# A nanobody against the strands and loops of a leucine-rich repeat

How does a binder grip a surface that mixes charged, polar and nonpolar groups? Each polar group it buries loses water and needs a new partner, while each nonpolar patch needs a matching shape. The strands and loops of a leucine-rich repeat domain-containing protein from Streptomyces pose this problem to a 119-residue nanobody. All structures and binding outcomes here are computed predictions, with no measured affinities behind them.

Target sequence: MIDQASVDLGTVVRHQELTRLYVGSCRRVSGLEALRELPHLTYLSLSDCEGPIDLTPLAGLENLTIHTYLNTPVRGAALFPPERLIRHR

Starting nanobody: QVKLQESGGGLVQPGESLTLSCAVSVRISIFNDVGWYRQAPGKQREMVASITKLGRINYLDSVKGRFTVSRDNTKNTVKLQMNSLKPEDTAIYYCNAIRLGLTERDDYWGQGTQVTVSS

Predicted structure:
């Protein structure tokens, strides 16, 4: 069984044009706070990540909708109104 | 070109078992999730069972304990063992696979196989 994917989201900041970002099948997700530097980002998907993923840095991004899939564990969910954090199985 | 082909559906009596199989034309390991959905007439399609790339398994609550999903990476197949079938399980069952890129998500679906549990 392959235990591979680590992602540092700081690396995506150079893509200032991004409107949608999909993160999946990661043992480790870091650098979430860097997404505050993406002015056009409106959609974030988190699927099959070992967590918990701390969403707190993203709470102030009022134009961002976060979707979690496949029971991805997160922290800080209480900071988000239901329309900004949509929890899928 | 990704192809998913289901087999194993049929007509059964309540309490009986069926095994669904999904043949996948590419290595299953490229997908972030593989599994099974079902759709009964007049209802929305719902997830029945899935296995993620990291090995996490999820079931619809109403089938938990009765259905078992598995995958065979060497044979490129995904299976759904359905035990203790009920009339409520009557639906078209679809094999599904999800591949995630940085900014896109690709969903792949089979054609479906009918499962009918007599009432």
């Amino acid at each position: 069984m392959i235990d591979q994917a680590s992602v540092d989201l700081g690396t995506v900041v150079r893509h200032q044009e991004l409107t949608r970002l999909y993160v999946g099948s990661c043992r480790r997700v870091s650098g979430l706070e860097a997404l505050r530097e993406l002015p056009h980002l409106t959609y974030l998907s988190l699927s099959d990540c070992e967590g918990p993923i701390d969403l707190t840095p993203l709470a102030g991004l009022e134009n961002l909708t976060i979707h979690t899939y496949l029971n991805t564990p997160v922290r800080g969910a209480a900071l988000f109104p239901p329309e900004r954090l949509i929890r899928h199985r | 070109q990704v192809k998913l082909q289901e087999s194993g559906g049929g007509l059964v009596q309540p309490g009986e078992s069926l095994t669904l199989s999904c043949a996948v034309s590419v290595r299953i390991s490229i997908f972030n999730d593989v599994g099974w959905y079902r759709q009964a007439p007049g209802k929305q399609r719902e997830m029945v069972a899935s296995i993620t790339k990291l090995g996490r398994i999820n079931y619809l609550d109403s089938v938990k304990g009765r259905f078992t999903v598995s995958r065979d990476n060497t044979k490129n197949t995904v299976k759904l063992q359905m035990n203790s079938l009920k009339p409520e399980d009557t639906a078209i069952y679809y094999c599904n696979a999800i591949r995630l890129g940085l900014t896109e998500r690709d969903d792949y679906w089979g054609q479906g196989t009918q499962v009918t549990v007599s009432s």

Numbering runs sequentially along each chain, without an antibody scheme. Each round makes replacements in the template, the best nanobody so far, and is judged against it.

At the outset, the nanobody's CDR1 loop hydrogen-bonds to target Ser25 through Asn32. Its CDR2 meets target Ser25, Asp48, Leu70 and Asn71, and its CDR3 lies along target Leu21 and Tyr22.

## The loops facing target Ser25, Asp48 and Tyr22

Round 1 introduces K53R+T103I+R105E, and the variant ranks lower. In the template, Lys53 of CDR2 rests against target Ser25 and makes a backbone hydrogen bond to Asp48. In CDR3, Thr103 only grazes the target, while Arg105 leans on target Tyr22. Glutamate may suit that electron-rich ring less than a cation does, but the variant cannot be placed reliably, so the cause is open.

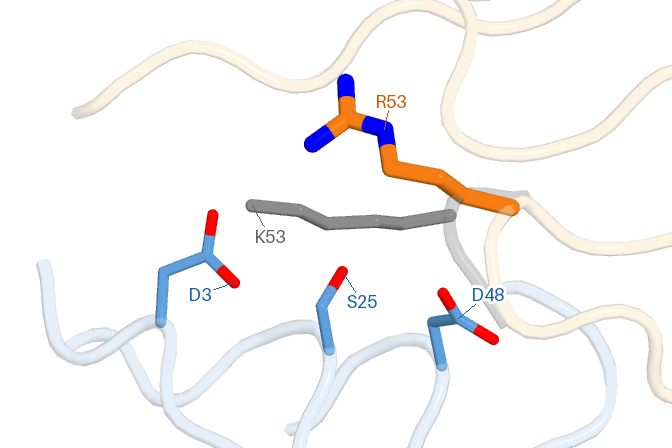
K53R near target Asp3, Ser25 and Asp48, with the old side chain gray, the new one orange and target residues blue. Dashes in these pictures mark polar contacts in a single prediction; the description keeps to bonds found in a majority of the models.

With L54F+R56K in round 2, predicted affinity is lower. The template's Leu54 fits against target Ser25 and Asp48, bonding to the latter through its backbone, and its Arg56 hydrogen-bonds to the backbone of target Leu70 and Asn71. A rigid ring and a lysine amine alter both sets of partners at once, and no dependable binding geometry emerges.

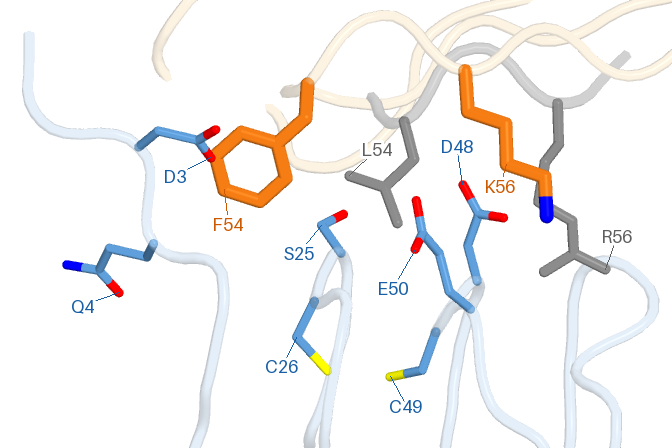
L54F+R56K beside target Ser25, Asp48 and Glu50.

Round 3, D33Y+T52D+L54S, ranks lower. Asp33 of CDR1 and Thr52 of CDR2 both touch target Leu70 in the template, and Thr52 also hydrogen-bonds to target Asp48. The variant's placement is uncertain, but an aspartate there would plausibly repel Asp48, and serine offers much less contact surface than Leu54.

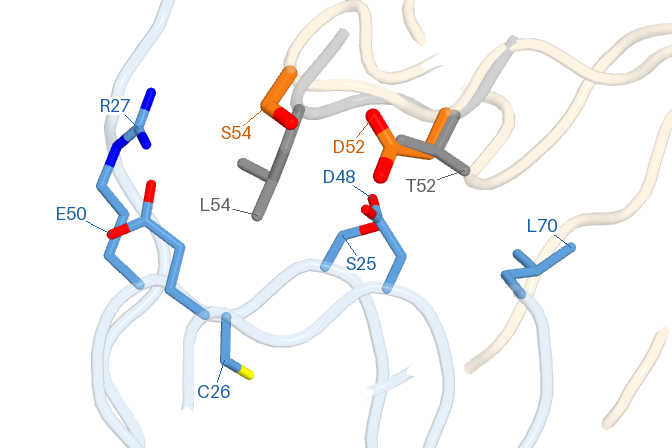
L54S and T52D laid onto the template's pose, near target Ser25, Asp48 and Leu70.

In round 4, N32S+L100Y lowers predicted affinity. Serine may be too short to repeat Asn32's hydrogen bond to target Ser25. Tyrosine adds bulk in CDR3, where Leu100 merely brushes target Tyr22, Gly24 and Ser47. The model settles on no convincing complex to test either idea.

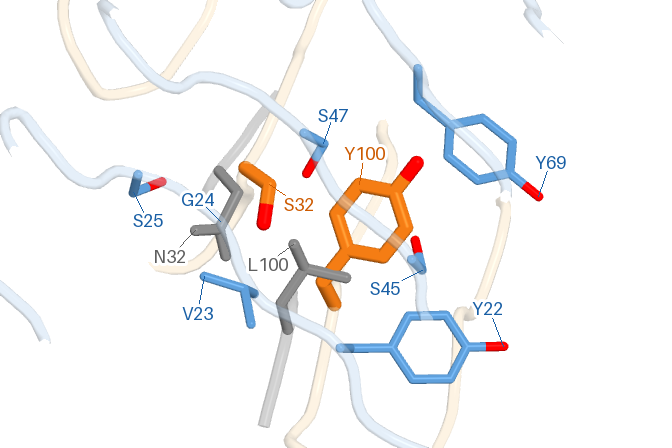
L100Y+N32S near target Tyr22, Gly24, Ser25 and Ser47.

The pair N32Q+T52Y ranks lower in round 5, also without a trustworthy placement. Glutamine keeps Asn32's amide but extends it by one carbon, possibly overshooting target Ser25. Tyrosine likewise keeps a hydroxyl, but holds it far from where Thr52 meets target Asp48.

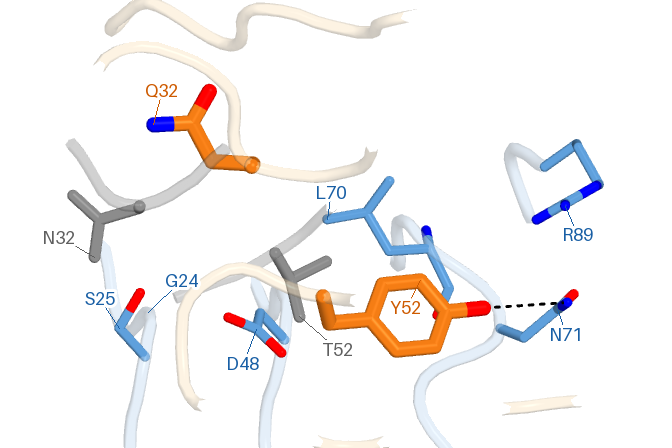
T52Y+N32Q near target Ser25, Asp48 and Leu70.

Round 6 tries S50Y+T52I+R56K in CDR2, and predicted affinity is lower. The template's Ser50 has no lasting contact to lose. Isoleucine is branched like Thr52 but has no hydroxyl for target Asp48, and lysine again replaces Arg56 beside target Leu70 and Asn71. With the complex unresolved, the missing hydroxyl is only one suspect.

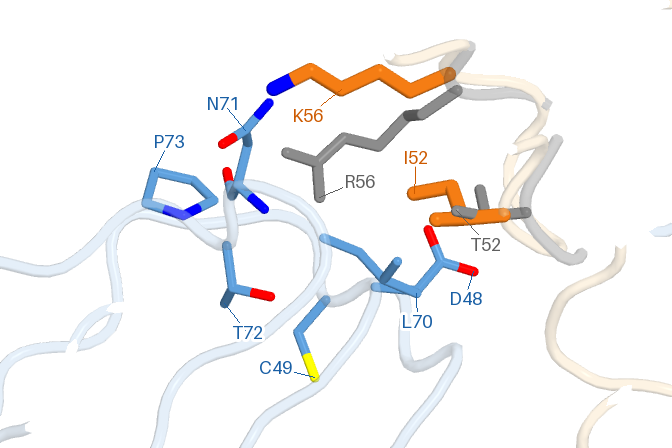
R56K and T52I laid onto the template's pose, near target Asp48, Leu70 and Asn71.

N32R+G101D, in round 7, ranks lower. A long cation replaces the compact amide bonded to target Ser25, and an acid replaces the flexible CDR3 glycine that skims target Tyr22. Either could disturb its loop, but the new contacts cannot be read with confidence.

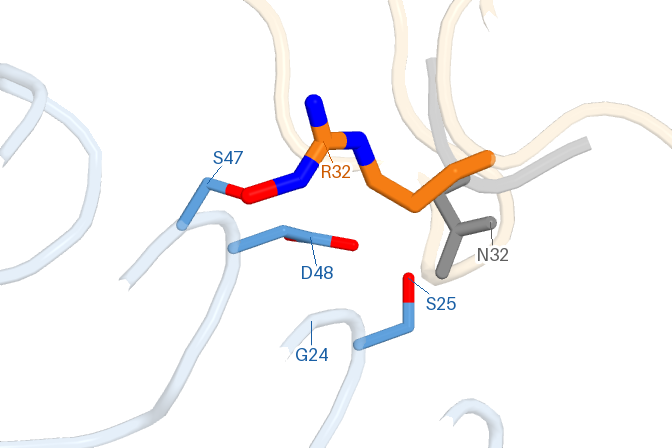
N32R near target Gly24, Ser25 and Asp48.

Round 8 brings L54Y+L100R and a lower predicted affinity. Two leucines give way to larger, more polar side chains, one by target Ser25 and Asp48, the other near Tyr22. Compact nonpolar shapes may fit these places better, though the variant finds no clear position. The starting nanobody remains the template.

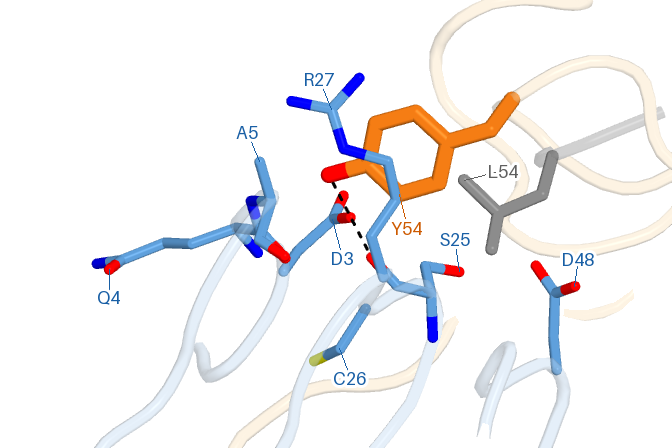
L54Y near target Ser25, Arg27 and Asp48.

## CDR2 and the target's Asp48 and Asn71 loops

Round 9 combines K53R+R56N, ranks far higher and supplies the new template. Where Arg56 bonded to the backbone of target Leu70 and Asn71, Asn56 hydrogen-bonds to target Asp48 and lies against Asn71. Arg53 keeps the contact with target Ser25, though the backbone bond to Asp48 is not seen in this model.

The nanobody also resettles: its Asp33 and Thr52 leave target Leu70, and its Leu100 closes onto target Tyr22. A short amide donating to the Asp48 carboxylate may permit this better seating, although the two replacements are not tested apart.

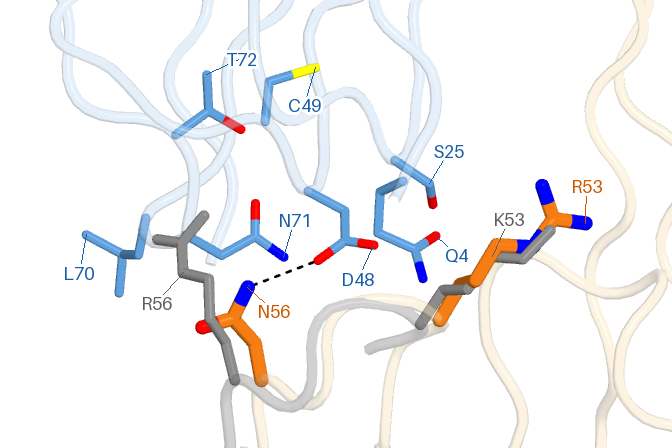
R56N+K53R near target Ser25, Asp48, Leu70 and Asn71.

After R53Y+N58K in round 10, predicted affinity is far lower. Tyr53 retains target Ser25, adds Asp3 and makes a backbone bond to Asp48. Lys58 lies along target Arg89 and bonds to its backbone, where Asn58 hardly reached. The binder's Leu100 also gains a backbone bond to target Met1. These additions do not explain the loss, though putting lysine beside an arginine may carry an electrostatic cost.

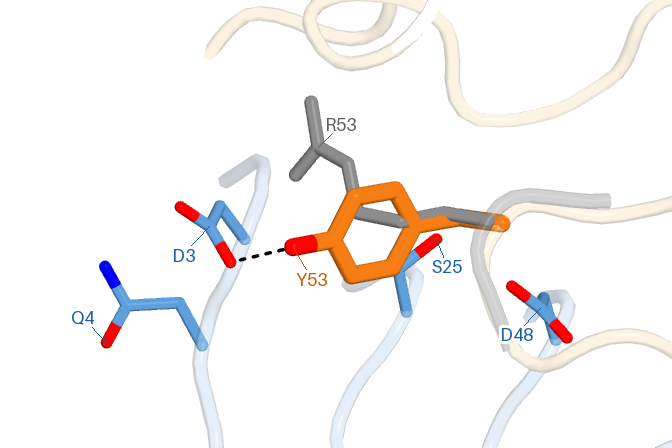
R53Y near target Asp3, Ser25 and Asp48.

## CDR3 on the Tyr22 strand, and the edges of the site

Round 11, I28V+L102M+T103S, ranks higher and is carried forward. Met102 preserves Leu102's backbone-to-backbone hydrogen bond with target Tyr22, but its side chain meets target His15 and Leu18 in place of Leu21. A flexible, unbranched chain plausibly reaches this patch more easily. Val28 in CDR1 stays clear of the target and Ser103 remains peripheral, so methionine is the likeliest contributor, without being isolated.

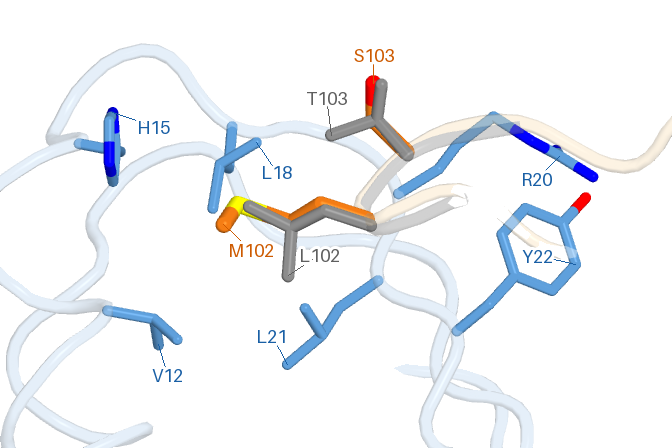
L102M+T103S near target His15, Leu18, Leu21 and Tyr22.

R53K+D106Y raises predicted affinity in round 12, and this variant becomes the template. In the preceding template, Arg53 touches target Gln4 and Ser25 and has its backbone bond to Asp48. Lysine keeps all but the Gln4 contact. Neither Asp nor Tyr at CDR3 position 106 engages the target steadily, so contacts leave the gain unexplained. Arg53 is evidently dispensable, which suggests that Asn56 matters more in round 9.

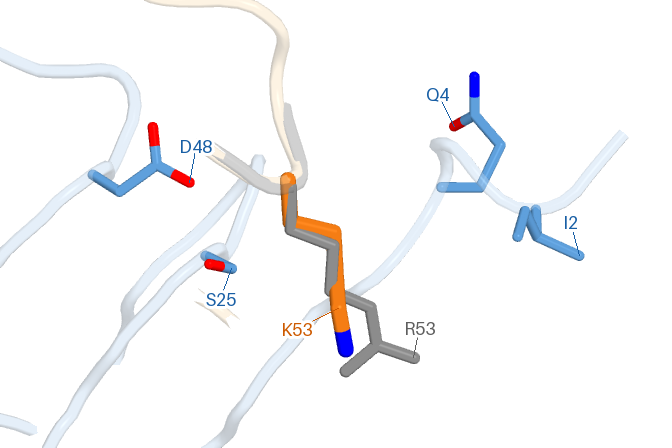
R53K near target Gln4, Ser25 and Asp48.

In round 13, L100R+R105N ranks far lower, and the model can no longer position the nanobody securely. Both original side chains lie against target Tyr22. Charging the leucine and shortening the arginine probably spoil the cover over that ring, in unknown proportions.

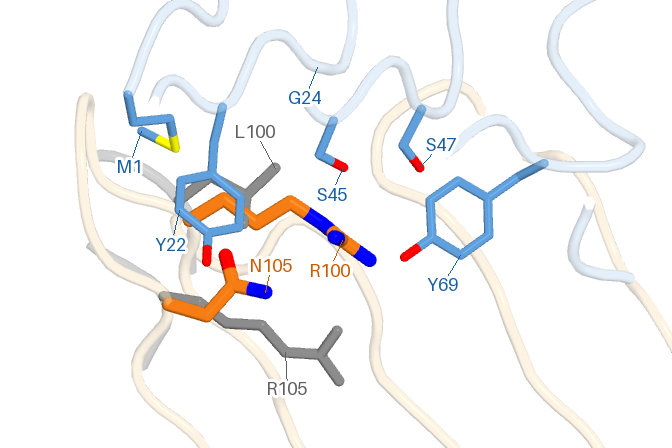
L100R+R105N near target Tyr22, Gly24 and Ser47.

## The Asp48 loop and its neighbors

Round 14 makes L54R+D107E, and predicted affinity is far lower. Leu54 by now touches target Ser25, Arg27 and Asp48. Arg54 keeps the backbone bond to Asp48, trades Arg27 for Cys26 and forms a salt bridge with target Glu50. The binder's Thr52 regains target Leu70, while its Asn56 slips off target Asn71. Position 107 in CDR3 stays out of contact. An exposed salt bridge may be poor compensation for leucine's fit.

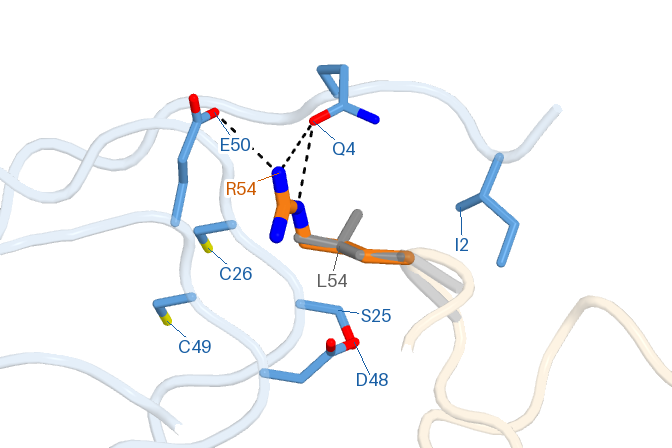
L54R near target Ser25, Cys26, Asp48 and Glu50.

T52A+S103T+R105Q ranks far lower in round 15. Ala52 still touches target Asp48 but cannot hydrogen-bond to it. Gln105 stays against target Tyr22 without arginine's charge, and position 103 remains marginal. The binder's Asn58 gains a bond to target Asn71 as Asn56 loses contact with it. The missing hydroxyl is a likely cost, and the missing cation may add to it.

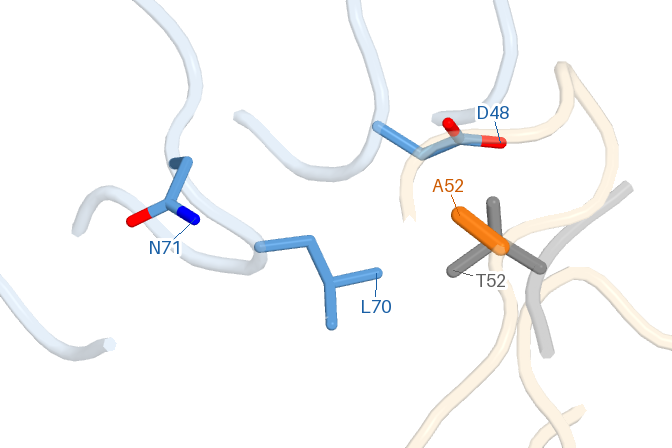
T52A near target Asp48, Leu70 and Asn71.

With T52K+M102Y in round 16, predicted affinity is far lower and no reliable complex is found. Lysine complements target Asp48 in charge, yet may be too long for threonine's place. A rigid tyrosine may also fit poorly where Met102 meets target His15 and Leu18.

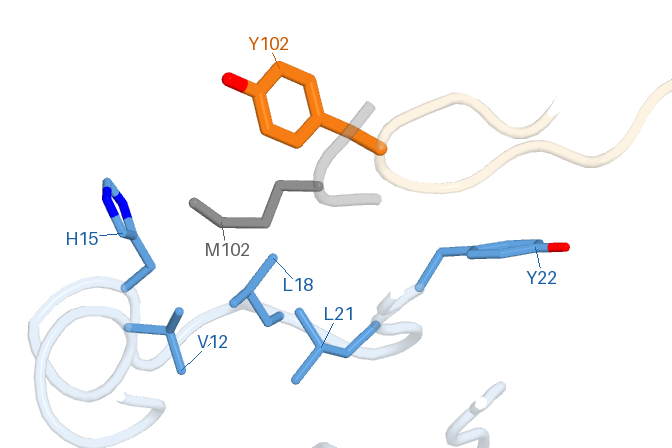
M102Y near target His15, Leu18 and Tyr22.

Round 17, T52P+S103D, ranks far lower. Proline removes the hydroxyl that bonds to target Asp48 and constrains the CDR2 backbone. Aspartate adds charge where Ser103 lightly skirts target Leu18, Arg20 and Tyr22. The variant's placement is doubtful, so neither effect can be confirmed.

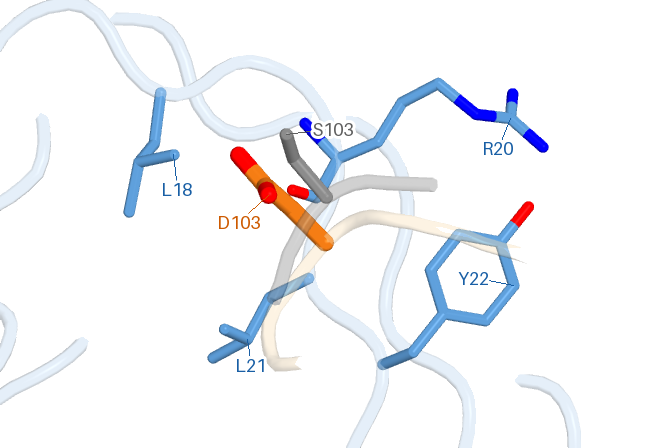
S103D laid onto the template's pose, near target Leu18, Arg20 and Tyr22.

For N32K+L54Q+S103G in round 18, predicted affinity is far lower. Lysine displaces the amide bonded to target Ser25, glutamine makes Leu54's contact surface polar, and glycine may loosen CDR3. No credible arrangement results, in keeping with earlier variants altered at binder positions 32 and 54.

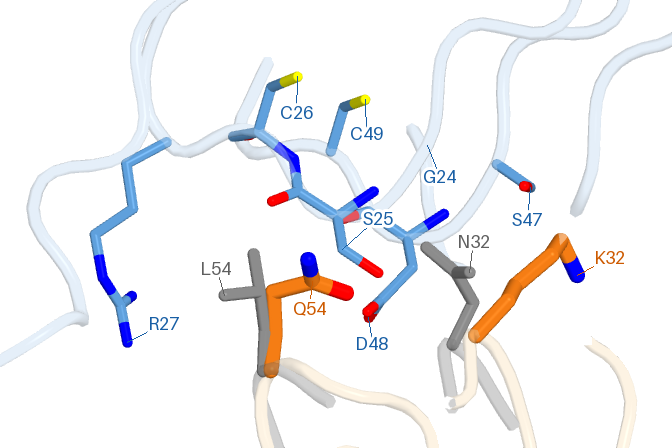
L54Q and N32K laid onto the template's pose, near target Ser25, Arg27 and Asp48.

## The whole interface

The best design is the template from round 12, which differs from the start by I28V+R56N+L102M+T103S+D106Y. It ranks far higher than the starting nanobody, and its interface is predicted with confidence.

Final nanobody: QVKLQESGGGLVQPGESLTLSCAVSVRVSIFNDVGWYRQAPGKQREMVASITKLGNINYLDSVKGRFTVSRDNTKNTVKLQMNSLKPEDTAIYYCNAIRLGMSERYDYWGQGTQVTVSS

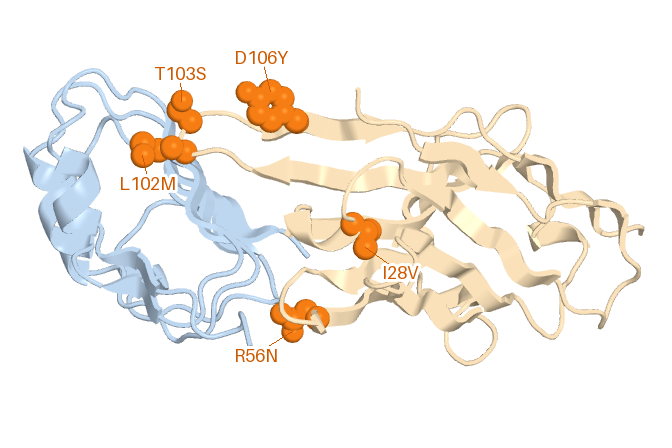
The final complex, with the target pale blue, the binder pale orange and side chains that differ from the start as orange spheres.

The predictions favor a binder that surrounds target Asp48 with neutral hydrogen-bond donors: the hydroxyl of Thr52, the amide of Asn56 and the backbone at positions 53 and 54. Target Ser25 is best served by a short amide at binder position 32, with Lys53 and a compact, nonpolar Leu54 alongside. At target Tyr22, the preferred arrangement is Leu100 and Arg105 against the ring residue and a backbone bond from position 102, whose flexible methionine reaches target His15 and Leu18.

Since replacements always come in groups, these preferences are inferences. The predictions argue against losing Thr52's hydroxyl, changing the reach of Asn32, putting aromatic or polar side chains at 54, enlarging Leu100 or removing the charge at 105. They also give no reason to trade the fit around target Asp48 and Tyr22 for extra contacts with its outlying Glu50 or Arg89.